A binder at this site on Salinicoccus protein-disulfide isomerase had to cover hydrophobic side chains on helices while accommodating the acidic and polar groups around them, which are costly to strip of water.

Target sequence: MSNEVKHLVLGSDEAETTIESYINIGCPFCSTYIKVIDEIYAPYIESGKIKHVIKHVDRTNGALLKGTVAATYLNYDEPEKAYKDMKKLLETRPEWTGSFEETLMKLEALDLVEQVGQAGRTREILAEAAERGVRVVPTVFIDGEKFDFPVKGEDAEIAEAFKTKLESL

Starting nanobody: EVQLVESGGGLVQPGRSLTLSCAASGSTLGTDPMGWYRQAPGKQRELVAAILITLTFYADSVKGRFTISRDNAKNSIYLQMNSLRPEDTALYYCARFDRGSTRPFYWGQGTQVTVSS

In silico complex, binder last:
Amino acid sequence: MSNEVKHLVLGSDEAETTIESYINIGCPFCSTYIKVIDEIYAPYIESGKIKHVIKHVDRTNGALLKGTVAATYLNYDEPEKAYKDMKKLLETRPEWTGSFEETLMKLEALDLVEQVGQAGRTREILAEAAERGVRVVPTVFIDGEKFDFPVKGEDAEIAEAFKTKLESL
Amino acid sequence: EVQLVESGGGLVQPGRSLTLSCAASGSTLGTDPMGWYRQAPGKQRELVAAILITLTFYADSVKGRFTISRDNAKNSIYLQMNSLRPEDTALYYCARFDRGSTRPFYWGQGTQVTVSS
Repeated sequence: MSNEVKHLVLGSDEAETTIESYINIGCPFCSTYIKVIDEIYAPYIESGKIKHVIKHVDRTNGALLKGTVAATYLNYDEPEKAYKDMKKLLETRPEWTGSFEETLMKLEALDLVEQVGQAGRTREILAEAAERGVRVVPTVFIDGEKFDFPVKGEDAEIAEAFKTKLESL
Repeated sequence: EVQLVESGGGLVQPGRSLTLSCAASGSTLGTDPMGWYRQAPGKQRELVAAILITLTFYADSVKGRFTISRDNAKNSIYLQMNSLRPEDTALYYCARFDRGSTRPFYWGQGTQVTVSS
């Protein structure tokens, strides 16, 4: 019996480079990160050069709890749609992170439903994050190595860090 | 008409336990998301615990002390509250998200929990 966890994955399994992003959908820095890298990663994903693995980290307070709830409504069997819905949730965070009821109403408005059987994925992501020293979100690994970037910087600073890194590969 | 009725509140000493119950009438709970909220005097209502189909979520302030559960045979959810503290004093509300309804979120009237020596 396989206990393999299925993550949100974009791009080819044959890609030479794997980027792993630990995020929470309720986190404003994660919103900025995804906004900035979305267009930067796209040509690399389309060409098959990178695979992007997105790992949603559970948190229990404030807007991050609502992000934790929202992540359980993404269907990873349809990864492009799940990513599109995730971006919409990130872009609209102030509309739904204020309360649990606002979160559920937003998810209903997007025609999303709870994806059952998510507890194993959640536990494995949390255990993996602890083992790898992931204490904050967003945290990014490129080919297994933690990539430091100016998380709180301006969009252009973040973009330059990732453009430079990807061009060096 | 969907109604939610909380019970089990009361006055207890610090360190003791209480179990809150929320019984639904008018329709079955099924797999609808449910939650327990609380509101202390002068404070905003806050989520304490939530239960989806199988997943549960807890506020940091109660994690490890409180447990939410669902019993569909009794059309009810529960909140087991252990190791109660004075700061747990609040009016506790049950809430239900009724998918597909014209009014998707329902509240009970609340049950008072007071933790005091």

Numbering is sequential along each chain, not by an antibody scheme. All structures and outcomes were computed rather than measured, and real binding may differ. Each mutant was made from the best design so far, called the parent.

The first mutation was phenylalanine 105 to serine, in CDR3, where the ring lay against the target's Glu101. The predicted interface became far weaker, and no reliable pose remained. Serine was probably too small and polar to replace the ring.

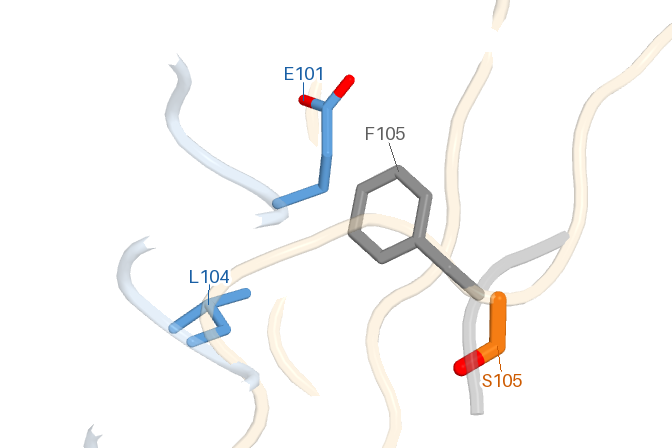
Phenylalanine 105 (gray) to serine (orange), overlaid on the parent's pose, with target Glu101 and Leu104 in blue. Each close-up shows one of several predicted models, with close polar atoms joined by dashes; the discussion ignores those that don't recur across predictions.

Leucine 52 to methionine, in CDR2, came with arginine 103 to lysine, in CDR3. The leucine touched target Glu114; the arginine had no steady partner. This mutant was predicted to bind far more tightly and became the parent. Met52 reached target Val69, Tyr73 and Phe100 as well as Glu114, while Lys103 stayed unengaged. Elsewhere, binder Arg99 gained a salt bridge to target Glu108, binder Leu55 met target Thr68, and binder Lys63 replaced Asp60 in hydrogen bonding to target Thr60. Methionine's flexible, nonpolar reach seemed the likely cause, though neither mutation was tested alone.

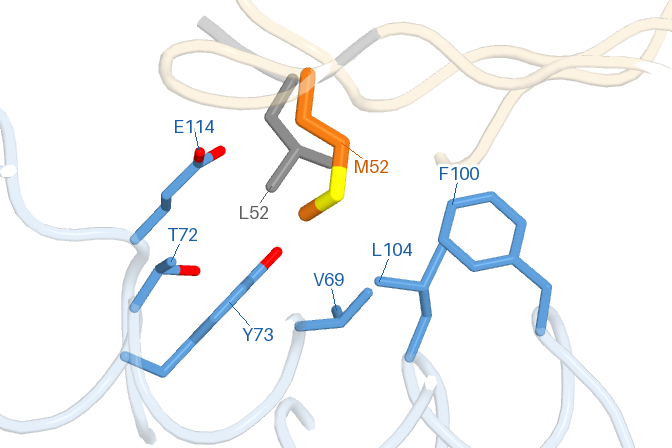
Leucine 52 to methionine, with target Val69, Tyr73, Phe100 and Glu114.

Methionine 52 to leucine altered that same contact, alongside isoleucine 53 to proline. Ile53 had rested on target Glu114 and Val116, its backbone hydrogen bonded to Glu114. The computed verdict was strongly destabilizing, with no dependable placement. Besides the loss of methionine's reach, proline may have distorted the bonded backbone.

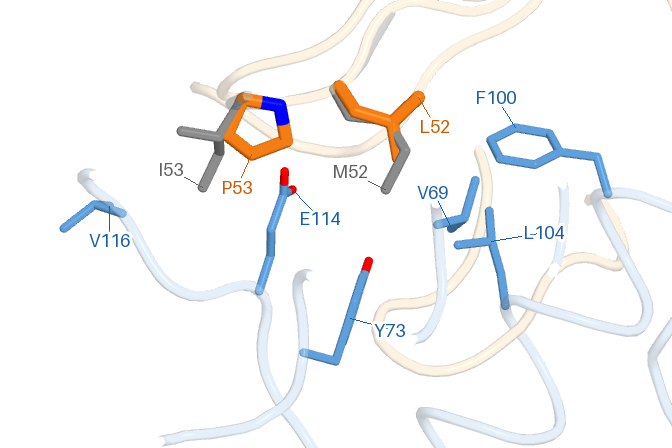
Methionine 52 to leucine and isoleucine 53 to proline, on the parent's pose, with target Tyr73, Glu114 and Val116.

Methionine 52 to arginine changed only the residue lying against target Val69, Tyr73, Phe100 and Glu114. The modelled interface grew much weaker and its geometry uncertain. Despite the nearby glutamate, this largely nonpolar niche probably could not accommodate a charge.

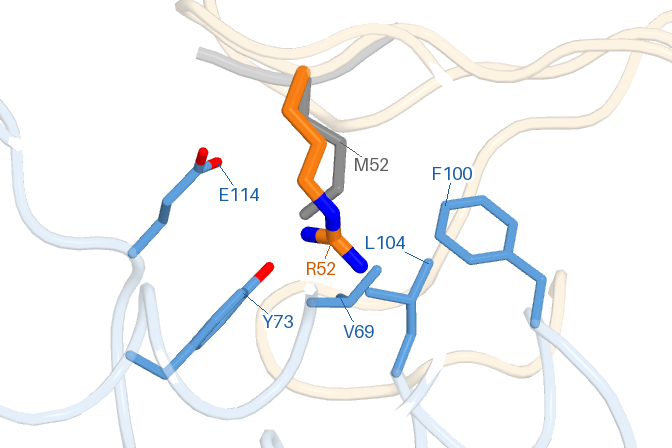
Methionine 52 to arginine, on the parent's pose, with target Val69, Tyr73 and Phe100.

Proline 33 to valine, in CDR1, was paired with phenylalanine 105 to histidine. Both old residues touched target Leu104, and the phenylalanine also Glu101. Predicted binding was far looser, without a trustworthy pose. Lost loop rigidity or a more polar ring could have been responsible.

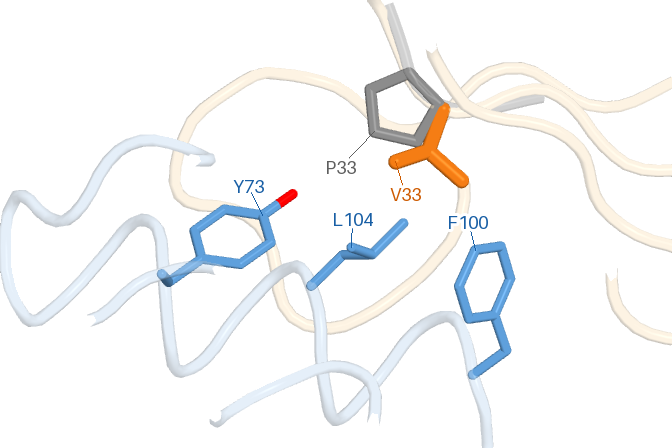
Proline 33 to valine, on the parent's pose, with target Phe100 and Leu104.

Next came leucine 55 to valine, in CDR2, and arginine 99 to lysine, in CDR3. The leucine covered target Thr68, Val69 and Thr72; the arginine paired with target Glu108, hydrogen bonded to the Leu112 backbone and touched Val113. The pair was computed to be severely destabilizing. Val55 only grazed target Thr72 and Glu114, and Lys99 scarcely reached target Glu108, although binder Phe57 picked up target Thr68. Both replacements were plausibly too short.

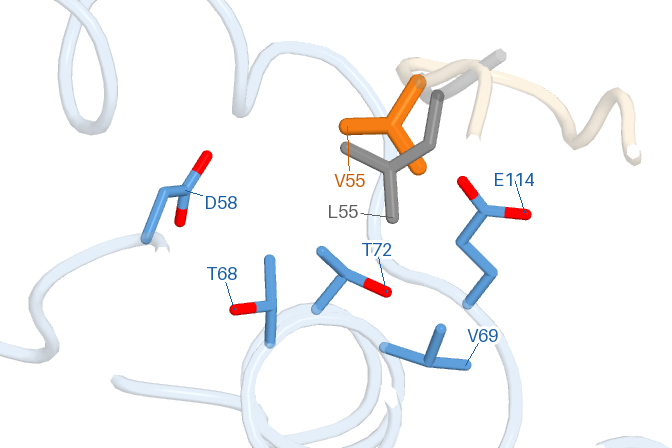
Leucine 55 to valine, with target Thr68, Val69 and Thr72.

Isoleucine 53 to tyrosine, over target Glu114 and Val116, accompanied phenylalanine 105 to glutamine, over target Glu101 and Leu104. The predicted interface weakened greatly, leaving no contacts that could be trusted. Crowding at 53 and lost aromatic packing at 105 were both possible causes.

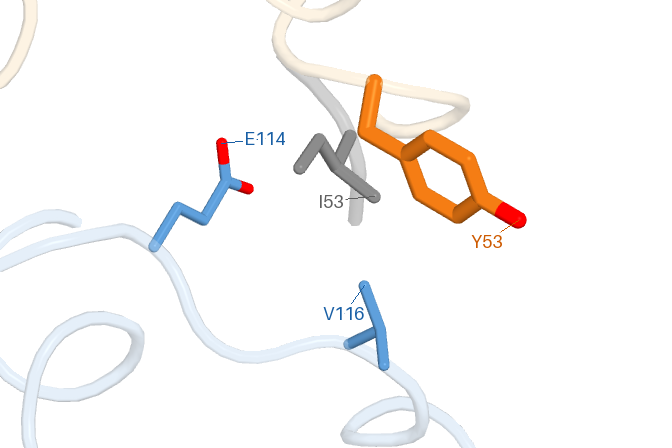
Isoleucine 53 to tyrosine, on the parent's pose, with target Glu114 and Val116.

Leucine 55 to serine was a lone mutation facing target Thr68, Val69 and Thr72. The mutant was expected to bind much more loosely and had no well-defined position. That helix face apparently needed a sizeable nonpolar cover.

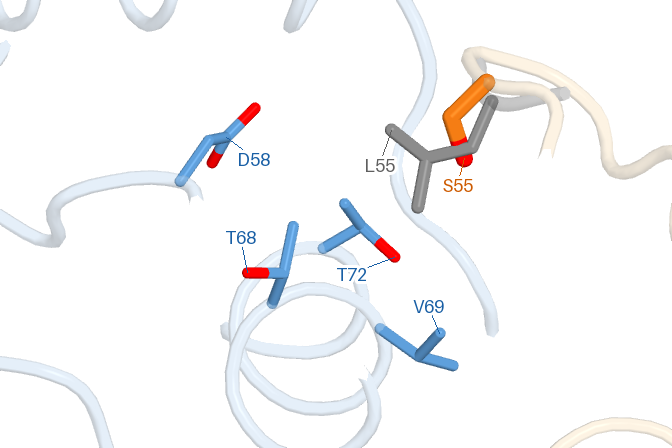
Leucine 55 to serine, on the parent's pose, with target Thr68, Val69 and Thr72.

Glycine 100 to aspartate altered a CDR3 residue whose backbone hydrogen bonded to target Glu108. It was heavily destabilizing in the prediction, and the docking was unresolved. The new carboxylate may have repelled that glutamate, or the loop may have required glycine's backbone freedom.

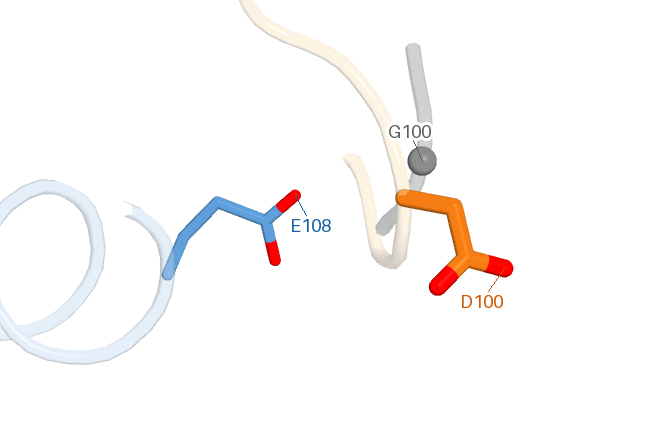
Glycine 100 to aspartate, on the parent's pose, with target Glu108.

Proline 33 to arginine replaced the compact ring against target Leu104. The computed interface became far weaker, with no credible arrangement of the chains. A long, charged side chain probably suited this hydrophobic spot poorly.

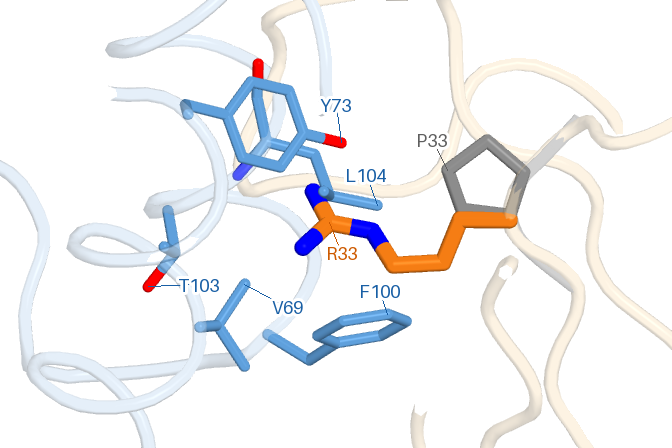
Proline 33 to arginine, on the parent's pose, with target Tyr73, Phe100 and Leu104.

Phenylalanine 57 to isoleucine changed a CDR2 residue contacting target Leu65, Val69 and Phe100. Predicted binding was tighter, and the mutation was carried forward. Ile57 kept target Leu65 and Phe100 but gave up Val69, while binder Thr54 settled against target Thr72. The smaller side chain may have let the loop seat better, though the contacts did not clearly explain the gain.

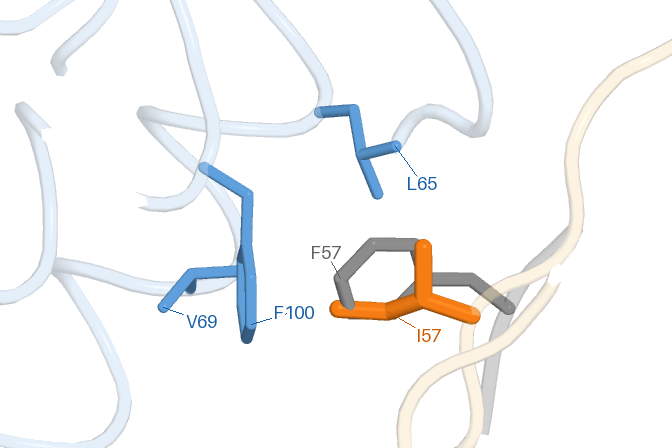
Phenylalanine 57 to isoleucine, with target Leu65, Val69 and Phe100.

Threonine 54 to tyrosine followed in the same loop. The threonine touched target Thr72 and Gln118, and hydrogen bonded to the Gln115 backbone and, through its own backbone, to Glu114. The modelled effect was destabilizing. Tyr54 kept the backbone bond and lay against target Gln118 and Ala119, but lost Thr72 and Gln115. Binder Ile53 also left target Val116, and binder Arg99 lost its salt bridge to target Glu108, suggesting that the bulky ring shifted the fit.

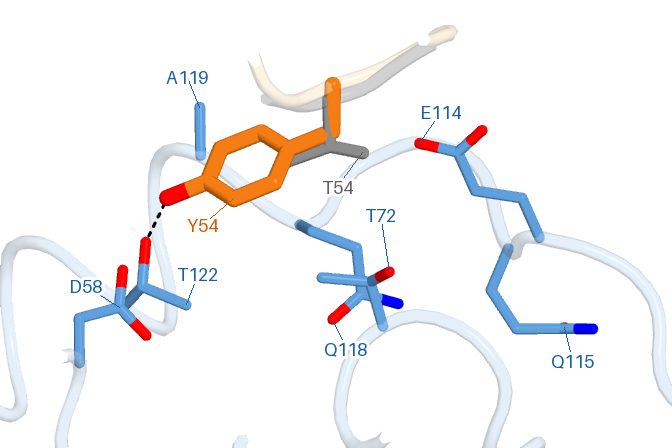
Threonine 54 to tyrosine, with target Glu114, Gln118 and Ala119.

Leucine 55 to valine was then combined with arginine 99 to glycine. The leucine still covered target Thr68, Val69 and Thr72, and the arginine now formed salt bridges with target Glu108 and Asp111. The predicted interface was much weaker, and no convincing pose emerged. Reduced packing and lost charge pairing could each have contributed.

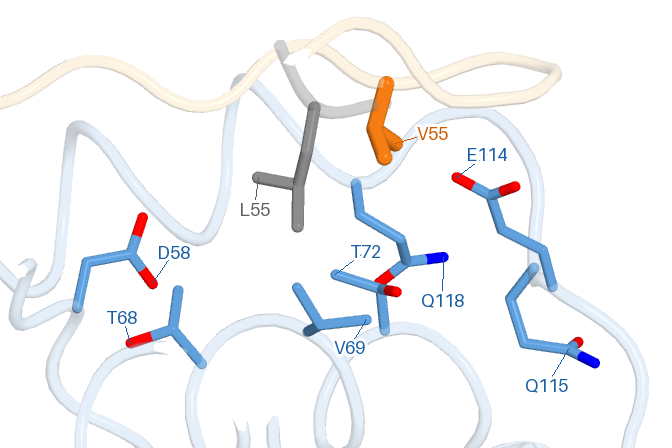
Leucine 55 to valine, with target Thr68, Val69 and Thr72.

Isoleucine 53 to threonine altered the side chain resting on target Glu114 and Val116. The mutant was predicted to bind more loosely. Thr53 kept its backbone bond and the contact with target Val116, trading packing against Glu114 for another hydrogen bond. Binder Thr54 moved from target Thr72 to Val116, while binder Leu55 and Lys63 lost target Thr68 and Thr60, respectively. The added bond apparently did not repay these losses.

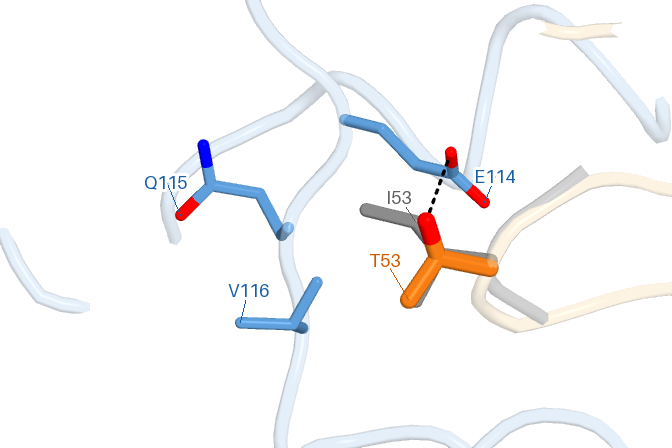
Isoleucine 53 to threonine, with target Glu114 and Val116.

In CDR3, aspartate 98 to valine came with phenylalanine 105 to tryptophan. The aspartate had no lasting target contact; the phenylalanine touched target Glu101 and Leu104. The computed verdict was stabilizing, and this mutant became the parent. Trp105 kept those contacts and added target Phe100 and Met105, while Val98 found no regular partner. The larger ring probably buried more nonpolar surface, but removing a negative charge near an acidic site might also have helped.

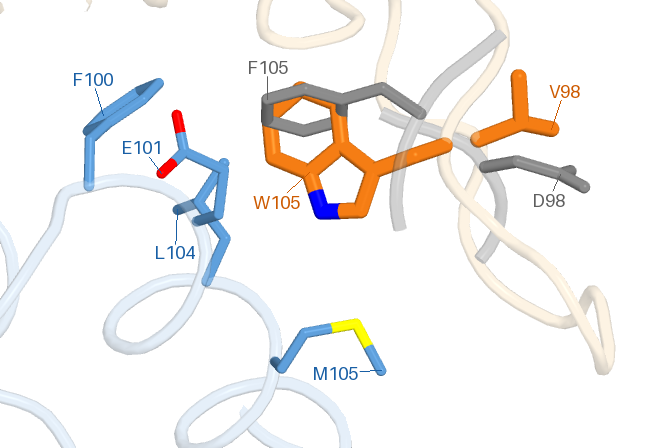
Phenylalanine 105 to tryptophan and aspartate 98 to valine, with target Phe100, Glu101, Leu104 and Met105.

Threonine 54 to lysine was paired with isoleucine 57 to methionine. The threonine now touched target Gln118 and Ala119, its backbone bonded to Glu114; the isoleucine touched target Leu65 and Phe100. The modelled interface became far weaker. Lys54 retained only the backbone bond, Met57 added target Val69, and binder Leu55 lost target Thr68. Lost packing at 54 was a plausible cause, but the two effects could not be separated.

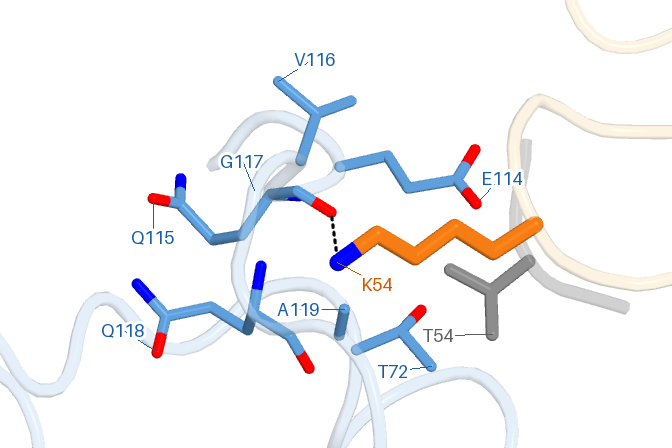
Threonine 54 to lysine, with target Glu114, Gln118 and Ala119.

Isoleucine 53 to methionine, over target Glu114 and Val116, accompanied phenylalanine 97 to leucine, in CDR3 against target Leu104 and Glu108. Binding was predicted to be much looser. Met53 preserved the old contacts and binder Thr54 gained a hydrogen bond to target Glu114, but Leu97 lost target Glu108 and binder Arg99 lost its salt bridge to target Asp111. This pointed to the missing ring without clearing the methionine.

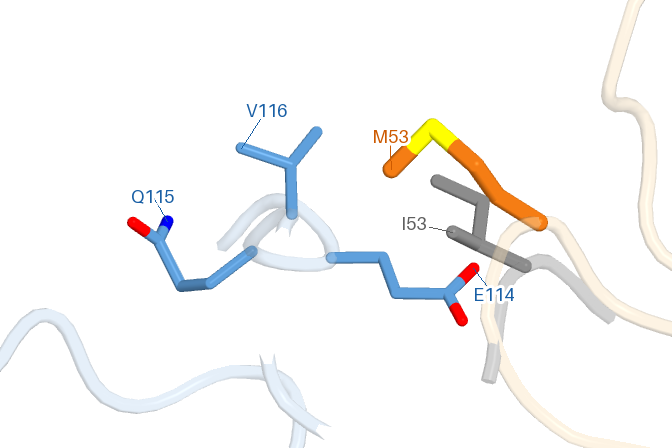
Isoleucine 53 to methionine, with target Glu114 and Val116.

The best design overall carried Met52, Ile57, Val98, Lys103 and Trp105. Its interface was confidently modelled, and its predicted binding ranked far above that of the start.

Final nanobody: EVQLVESGGGLVQPGRSLTLSCAASGSTLGTDPMGWYRQAPGKQRELVAAIMITLTIYADSVKGRFTISRDNAKNSIYLQMNSLRPEDTALYYCARFVRGSTKPWYWGQGTQVTVSS

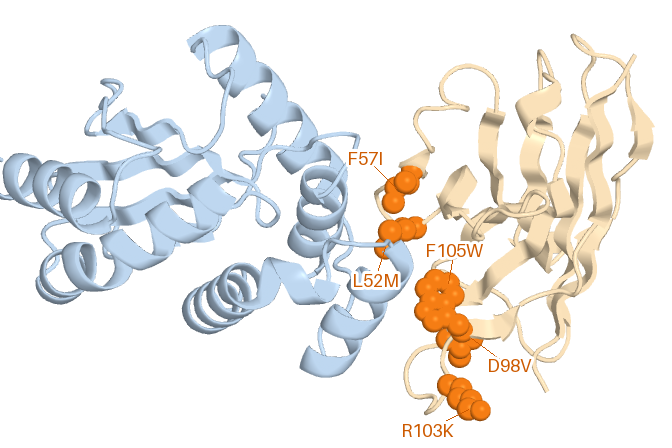
The final complex, with the target pale blue, the binder pale orange and side chains differing from the start as orange spheres.

The predictions favored a largely aliphatic CDR2: flexible Met52 reaching target Val69, Tyr73 and Phe100, Leu55 covering the helix around target Val69, and Ile57 against target Leu65 and Phe100. Nonpolar Ile53 and compact Thr54 suited the stretch whose backbone bonded to target Glu114. Along the target helix from Phe100 to Glu108, they favored binder Pro33 and aromatic rings at 97 and 105, with binder Arg99 and Gly100 meeting the acidic edge, although Phe97 and Arg99 were only changed in double mutants. Framework Tyr37, Leu47 and Lys63 also made contacts but were never varied. The predictions argued against charges at 33 or 52, small polar residues at 53, 55 or 105, bulk at 54, and an acid at binder position 100, beside target Glu108.